Client: My target, a tetratricopeptide repeat protein from Bryobacteraceae, has a lone tryptophan, which sits in the mostly helical site facing my nanobody.

The target sequence is: MSRLEAVRALVAQDPTNSRIRFMLCMEYLGASDWQQAVSELKELLARDANYVAAYYQAGRASEELGEEDAARAFYRDGIDAARRTGDAHALSELQAALDILG

The starting nanobody is: QVQLVESGGGLVQAGDSLTLSCAASGRAFRLMPMGWFRQHPGKEREFVASISARGGSTYYADSVKGRFTISRDDVKNMVYLQMNSLKPEDTAVYYCAAAFGLGLDEDNSDLAYWGQGTQVTVSS

Consultant: Everything I describe, structures and outcomes alike, comes from computer prediction, with no binding measurements behind it. Numbering runs sequentially along each chain, without an antibody scheme. Each round is compared with the incumbent, the best design so far.

Client: Start with p.Gly101Asp in CDR3. The glycine's backbone hydrogen-bonds to the target's Gln57.

Consultant: It is predicted to weaken binding greatly. No reliable bound arrangement emerges. With the backbone so close to the target, there is probably little room for a charged side chain.

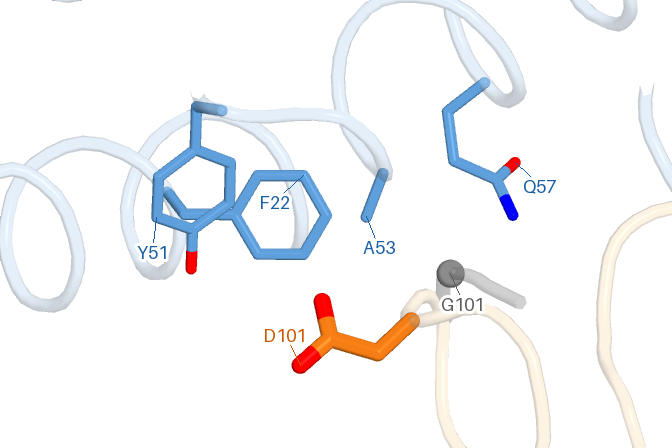
The p.Gly101Asp site with target Phe22, Tyr51, Ala53 and Gln57, showing the old side chain in gray, the new in orange and target residues in blue. Here and below, any dashes link polar atoms that lie close in one sampled model; only those that persist from model to model count as bonds in the text.

Client: What about p.Leu31Pro in CDR1? The leucine lies against the target's Trp34, Arg60 and Glu64.

Consultant: The calculation strongly disfavors it and cannot place the nanobody with confidence. Proline may lose leucine's nonpolar reach while also constraining the loop.

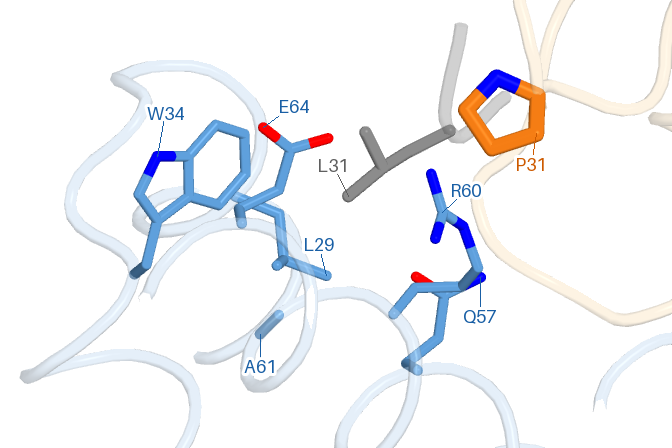
The p.Leu31Pro site with target Leu29, Trp34, Gln57, Arg60, Ala61 and Glu64.

Client: And p.Pro33Ser, also in CDR1? That proline makes no lasting contact with the target.

Consultant: This is predicted to boost binding and becomes the incumbent. Serine makes no lasting contact either, but the nanobody's Leu31 gains a backbone hydrogen bond to target Gln57. Removing the rigid ring may let the loop settle better.

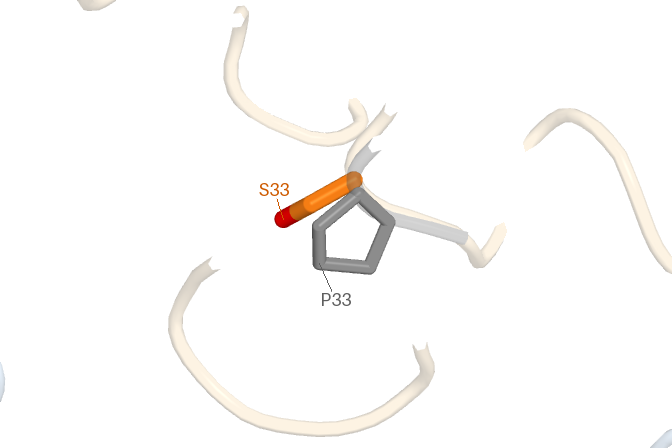
The p.Pro33Ser site, with no target residue near enough to draw.

Client: In CDR2, how does p.Gly56Val fare? The glycine has no consistent partner on the target.

Consultant: The calculation favors it, so it joins Ser33 in the incumbent. Valine rests against target Glu93 and Ala96, and the nanobody's Ser52 gains a hydrogen bond to Glu93. The added carbons seem to cover unused helix surface.

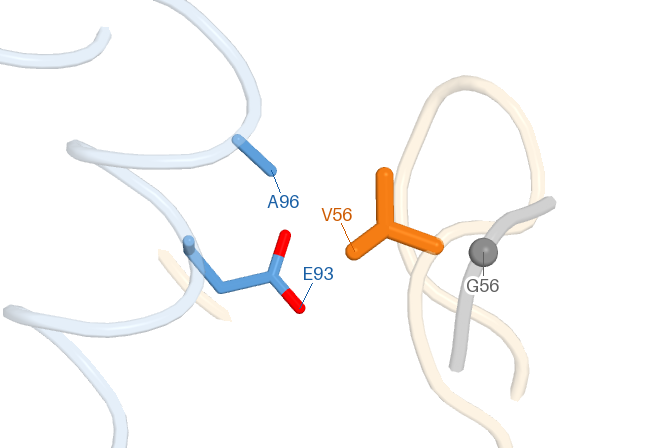
The p.Gly56Val site with target Glu93 and Ala96.

Client: Take p.Ala53Val nearby. The alanine only grazes the target's Tyr56 and Arg60.

Consultant: That design is less likely to bind, by the model. Valine meets Tyr56, but the nanobody's Arg54 loses its contact with Arg60. The extra bulk may displace its neighbor.

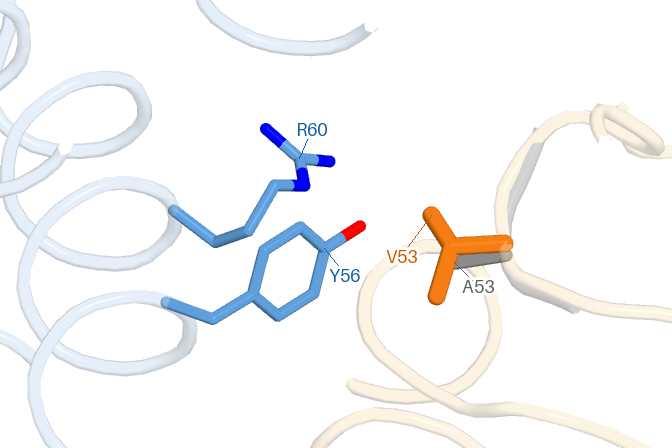
The p.Ala53Val site with target Tyr56 and Arg60.

Client: And p.Ala99Val in CDR3, where the alanine does not engage the target?

Consultant: Predicted binding is essentially unchanged, and the incumbent stays. Valine also stays clear of the target, which probably explains the indifference.

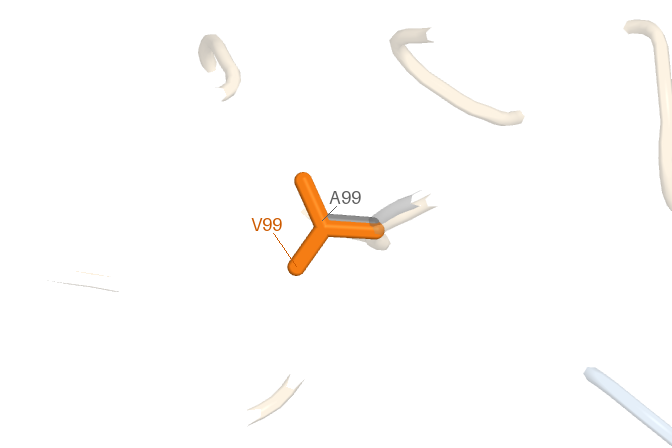
The p.Ala99Val site, with no target residue in drawing range.

Client: What does p.Ser52Asp do in CDR2? The serine hydrogen-bonds to target Glu93.

Consultant: It is computed to be unfavorable. Aspartate puts a negative charge beside Glu93, and repulsion likely pushes the loop away. The nanobody's Val56 loses Glu93 and Ala96, and its Arg54 loses target Ile100.

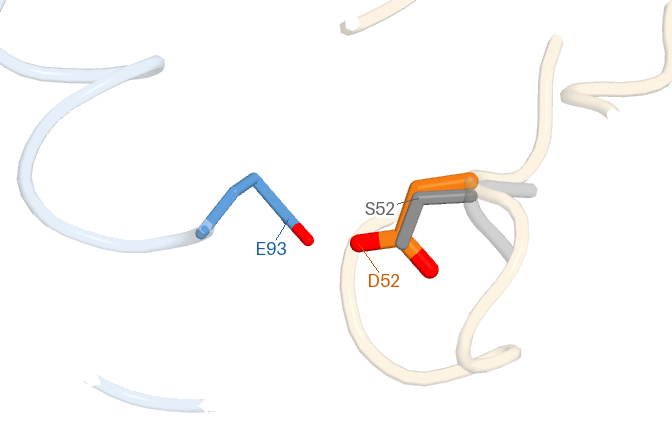
The p.Ser52Asp site with target Glu93.

Client: Consider p.Phe100Val in CDR3. The ring nestles among target Phe22, Met26, Leu29, Gly30 and Gln57.

Consultant: The mutation is predicted to diminish binding sharply. The model finds no trustworthy complex. Valine is presumably too small to span this largely nonpolar patch.

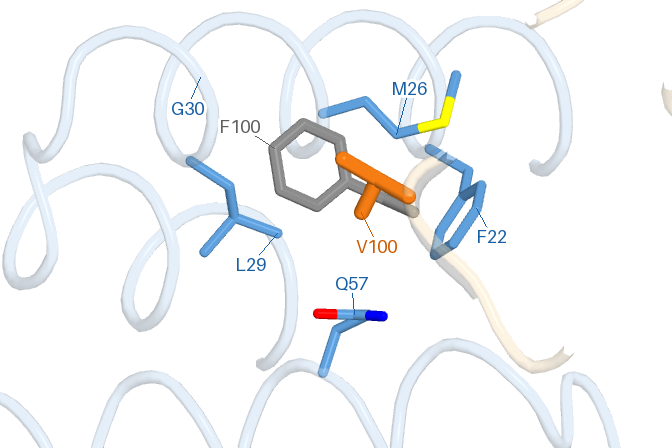
The p.Phe100Val site with target Phe22, Met26, Leu29, Gly30 and Gln57.

Client: Further along CDR3, p.Leu111Asp replaces a leucine that touches target Arg19, Met23 and Met26. What happens?

Consultant: The calculation sees little difference, so the leucine stays. Aspartate keeps Met26 and forms a salt bridge with Arg19, but Met23 is lost, as is the bridge from the nanobody's Asp110 to Arg19. One ion pair appears simply to replace another.

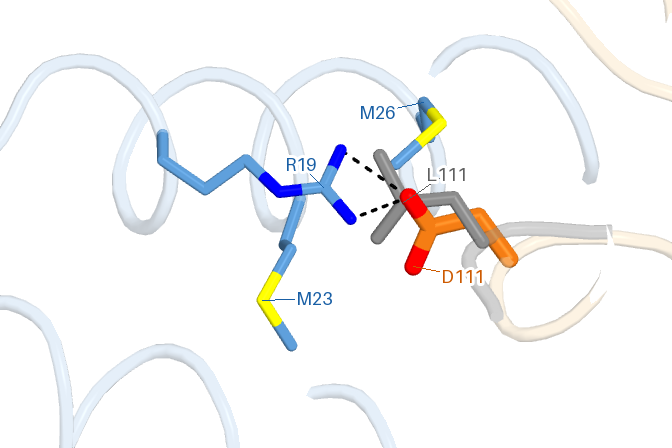
The p.Leu111Asp site with target Arg19, Met23 and Met26.

Client: How about p.Leu31Glu? Besides touching target Trp34, Arg60 and Glu64, the leucine now has that backbone bond to Gln57.

Consultant: This design is far less likely to bind, by the model. Glutamate keeps Trp34 and pairs with Arg60, but sits near the like-charged Glu64. Although the nanobody's Ala28 gains target Gly30, its Arg30 and Arg54 lose Arg60, and its Ser52 loses Glu93. Taken with proline, this suggests the spot needs leucine's nonpolar shape, which a salt bridge does not replace.

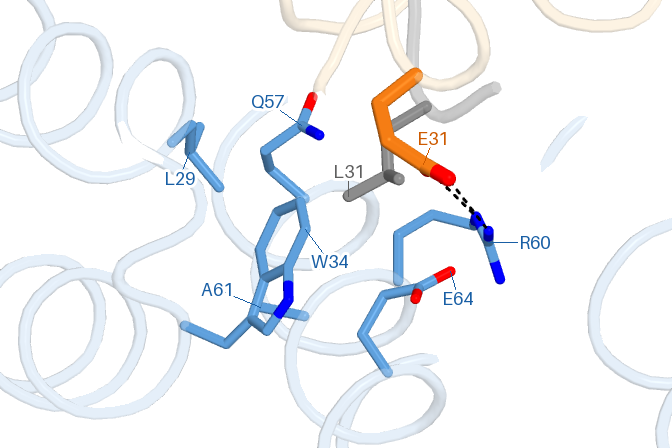
The p.Leu31Glu site with target Leu29, Trp34, Gln57, Arg60, Ala61 and Glu64.

Client: And p.Phe100Leu, at the ring contacting target Phe22, Met26, Leu29, Gly30 and Gln57?

Consultant: It is computed to be highly unfavorable. Leucine retains only Met26, and the nanobody's Leu31 loses target Glu64. New contacts from its Ala28 to target Gly30 and its Tyr113 to target Arg3 do not compensate. As with valine, being hydrophobic seems insufficient without the broad, flat ring.

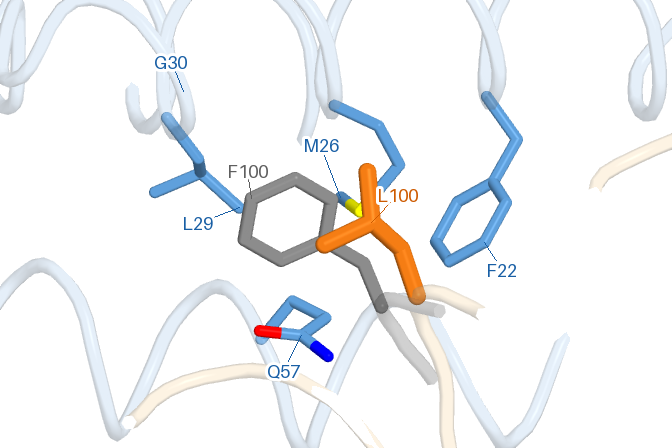
The p.Phe100Leu site with target Phe22, Met26, Leu29, Gly30 and Gln57.

Client: What of p.Gly103Phe in CDR3? The glycine just brushes target His89.

Consultant: The calculation disfavors it. The ring finds no stable partner, and the nanobody's Leu102 loses its backbone hydrogen bond to His89. Glycine may allow the bend that positions that bond.

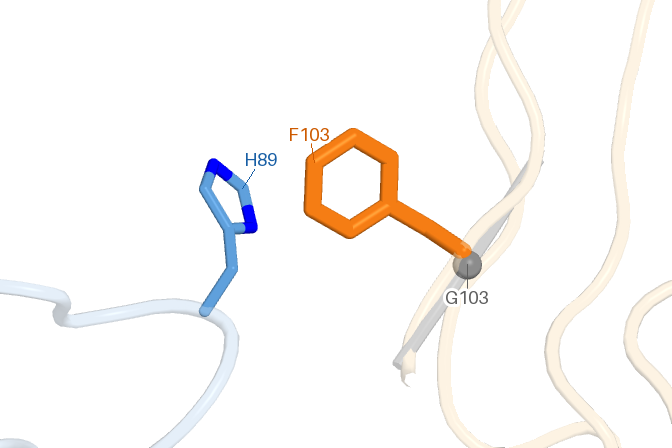
The p.Gly103Phe site with target His89.

Client: How does p.Ser52Thr do, given the serine's hydrogen bond to target Glu93?

Consultant: It is predicted to strengthen binding and enters the incumbent alongside Ser33 and Val56. Threonine keeps the hydrogen bond and also presses against Glu93. Its methyl group likely adds a snugger fit without aspartate's charge.

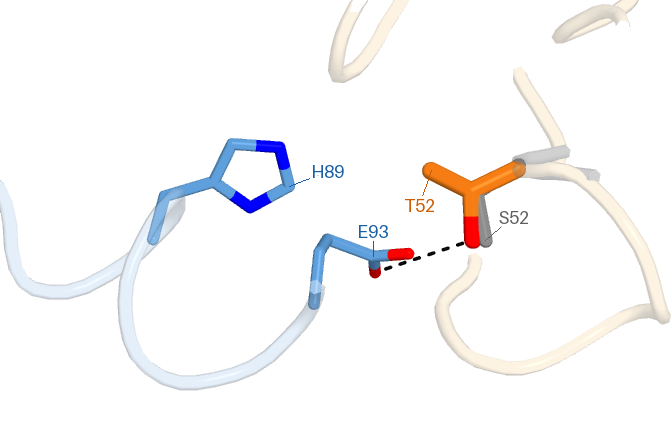
The p.Ser52Thr site with target His89 and Glu93.

Client: And p.Ser57Asp in CDR2? This serine also hydrogen-bonds to target Glu93.

Consultant: Here the mutation is predicted to weaken binding. Aspartate brings its negative charge close to Glu93, and the nanobody's Val56 loses contact with that residue. Repulsion is again the likely cause.

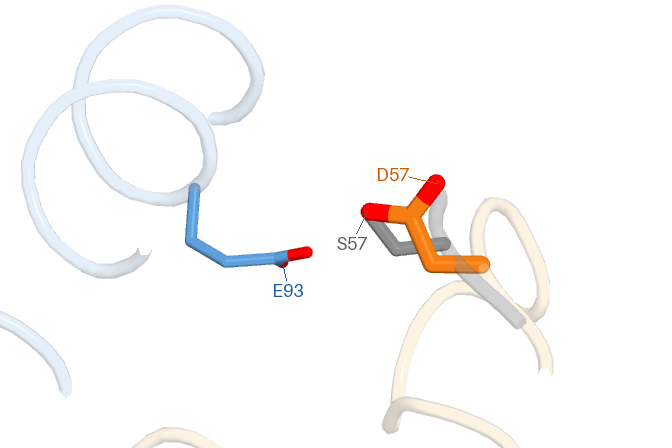
The p.Ser57Asp site with target Glu93.

Client: What about p.Thr52Val? The threonine both hydrogen-bonds to target Glu93 and leans against it.

Consultant: It is disfavored by the calculation. Valine hardly reaches Glu93, and the nanobody's Val56 loses both Glu93 and Ala96. Valine is close to threonine in shape but cannot donate a hydrogen bond, so the hydroxyl shared by serine and threonine appears to hold this loop in place.

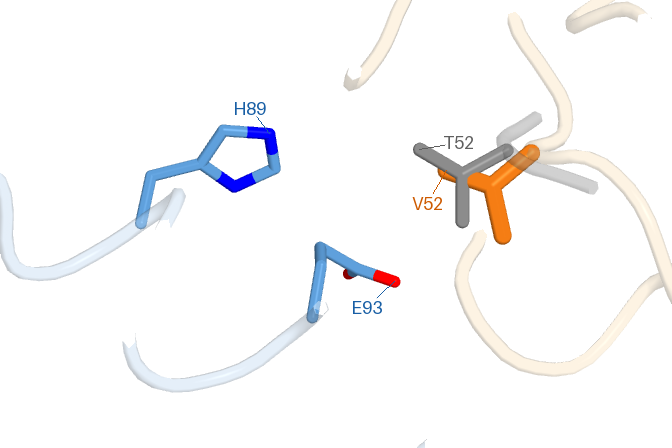
The p.Thr52Val site with target His89 and Glu93.

Client: And p.Asp107Glu in CDR3? The aspartate has a backbone hydrogen bond with target Arg19.

Consultant: Predicted binding stays about level, and the mutation is not kept. Glutamate makes only glancing contact with Arg19, so the original bond may contribute little.

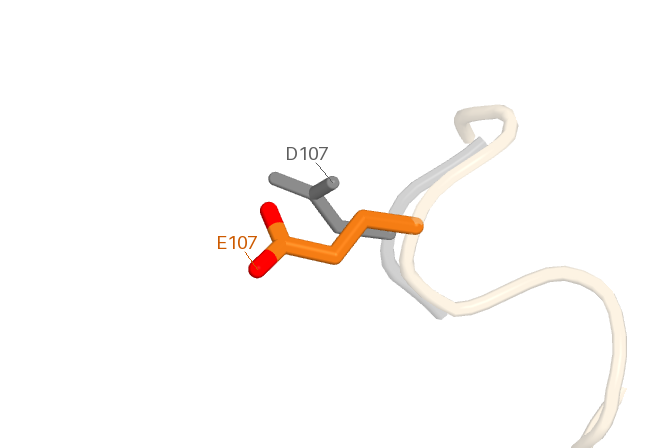
The p.Asp107Glu site, with no target residue close enough to show.

Client: Which design is best overall?

Consultant: The one carrying p.Pro33Ser + p.Ser52Thr + p.Gly56Val. It is far more likely to bind than the starting nanobody, by the model, and its interface is predicted with confidence.

Its sequence is: QVQLVESGGGLVQAGDSLTLSCAASGRAFRLMSMGWFRQHPGKEREFVASITARGVSTYYADSVKGRFTISRDDVKNMVYLQMNSLKPEDTAVYYCAAAFGLGLDEDNSDLAYWGQGTQVTVSS

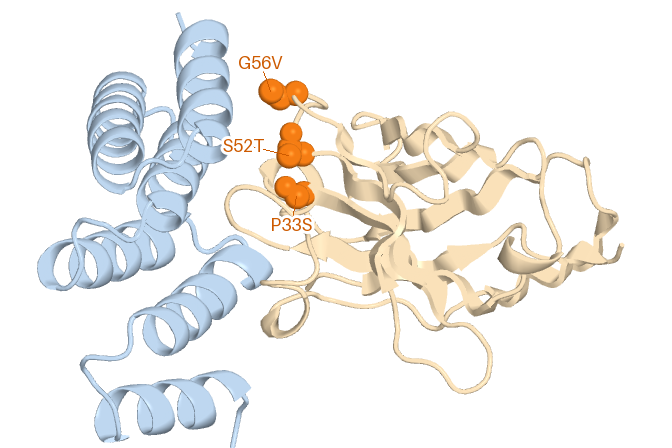
The whole final complex, with the target in pale blue, the nanobody in pale orange and the side chains that differ from the start as orange spheres.

Client: So what does this target want from a binder?

Consultant: The predictions favor an aromatic ring at nanobody position 100, covering the patch around target Phe22, Met26 and Leu29, and leucine at position 31, against target Trp34, Arg60 and Glu64. They favor glycine at nanobody positions 101 and 103, flanking Leu102. That leucine, never varied here, contacts target Val52, Ala53, Tyr56 and Ala90.

Around target Glu93, they favor neutral hydroxyl groups, from the nanobody's Thr52 and Ser57, with its Val56 supplying nonpolar contact. Serine is preferred to proline at nanobody position 33, apparently through loop shape. Positions 99, 107 and 111 tolerate the substitutions tried.

The predictions argue against negative charge near target Glu93 or Glu64, smaller aliphatic replacements for the nanobody's Phe100, proline at its position 31, and added bulk at its positions 53, 101 and 103.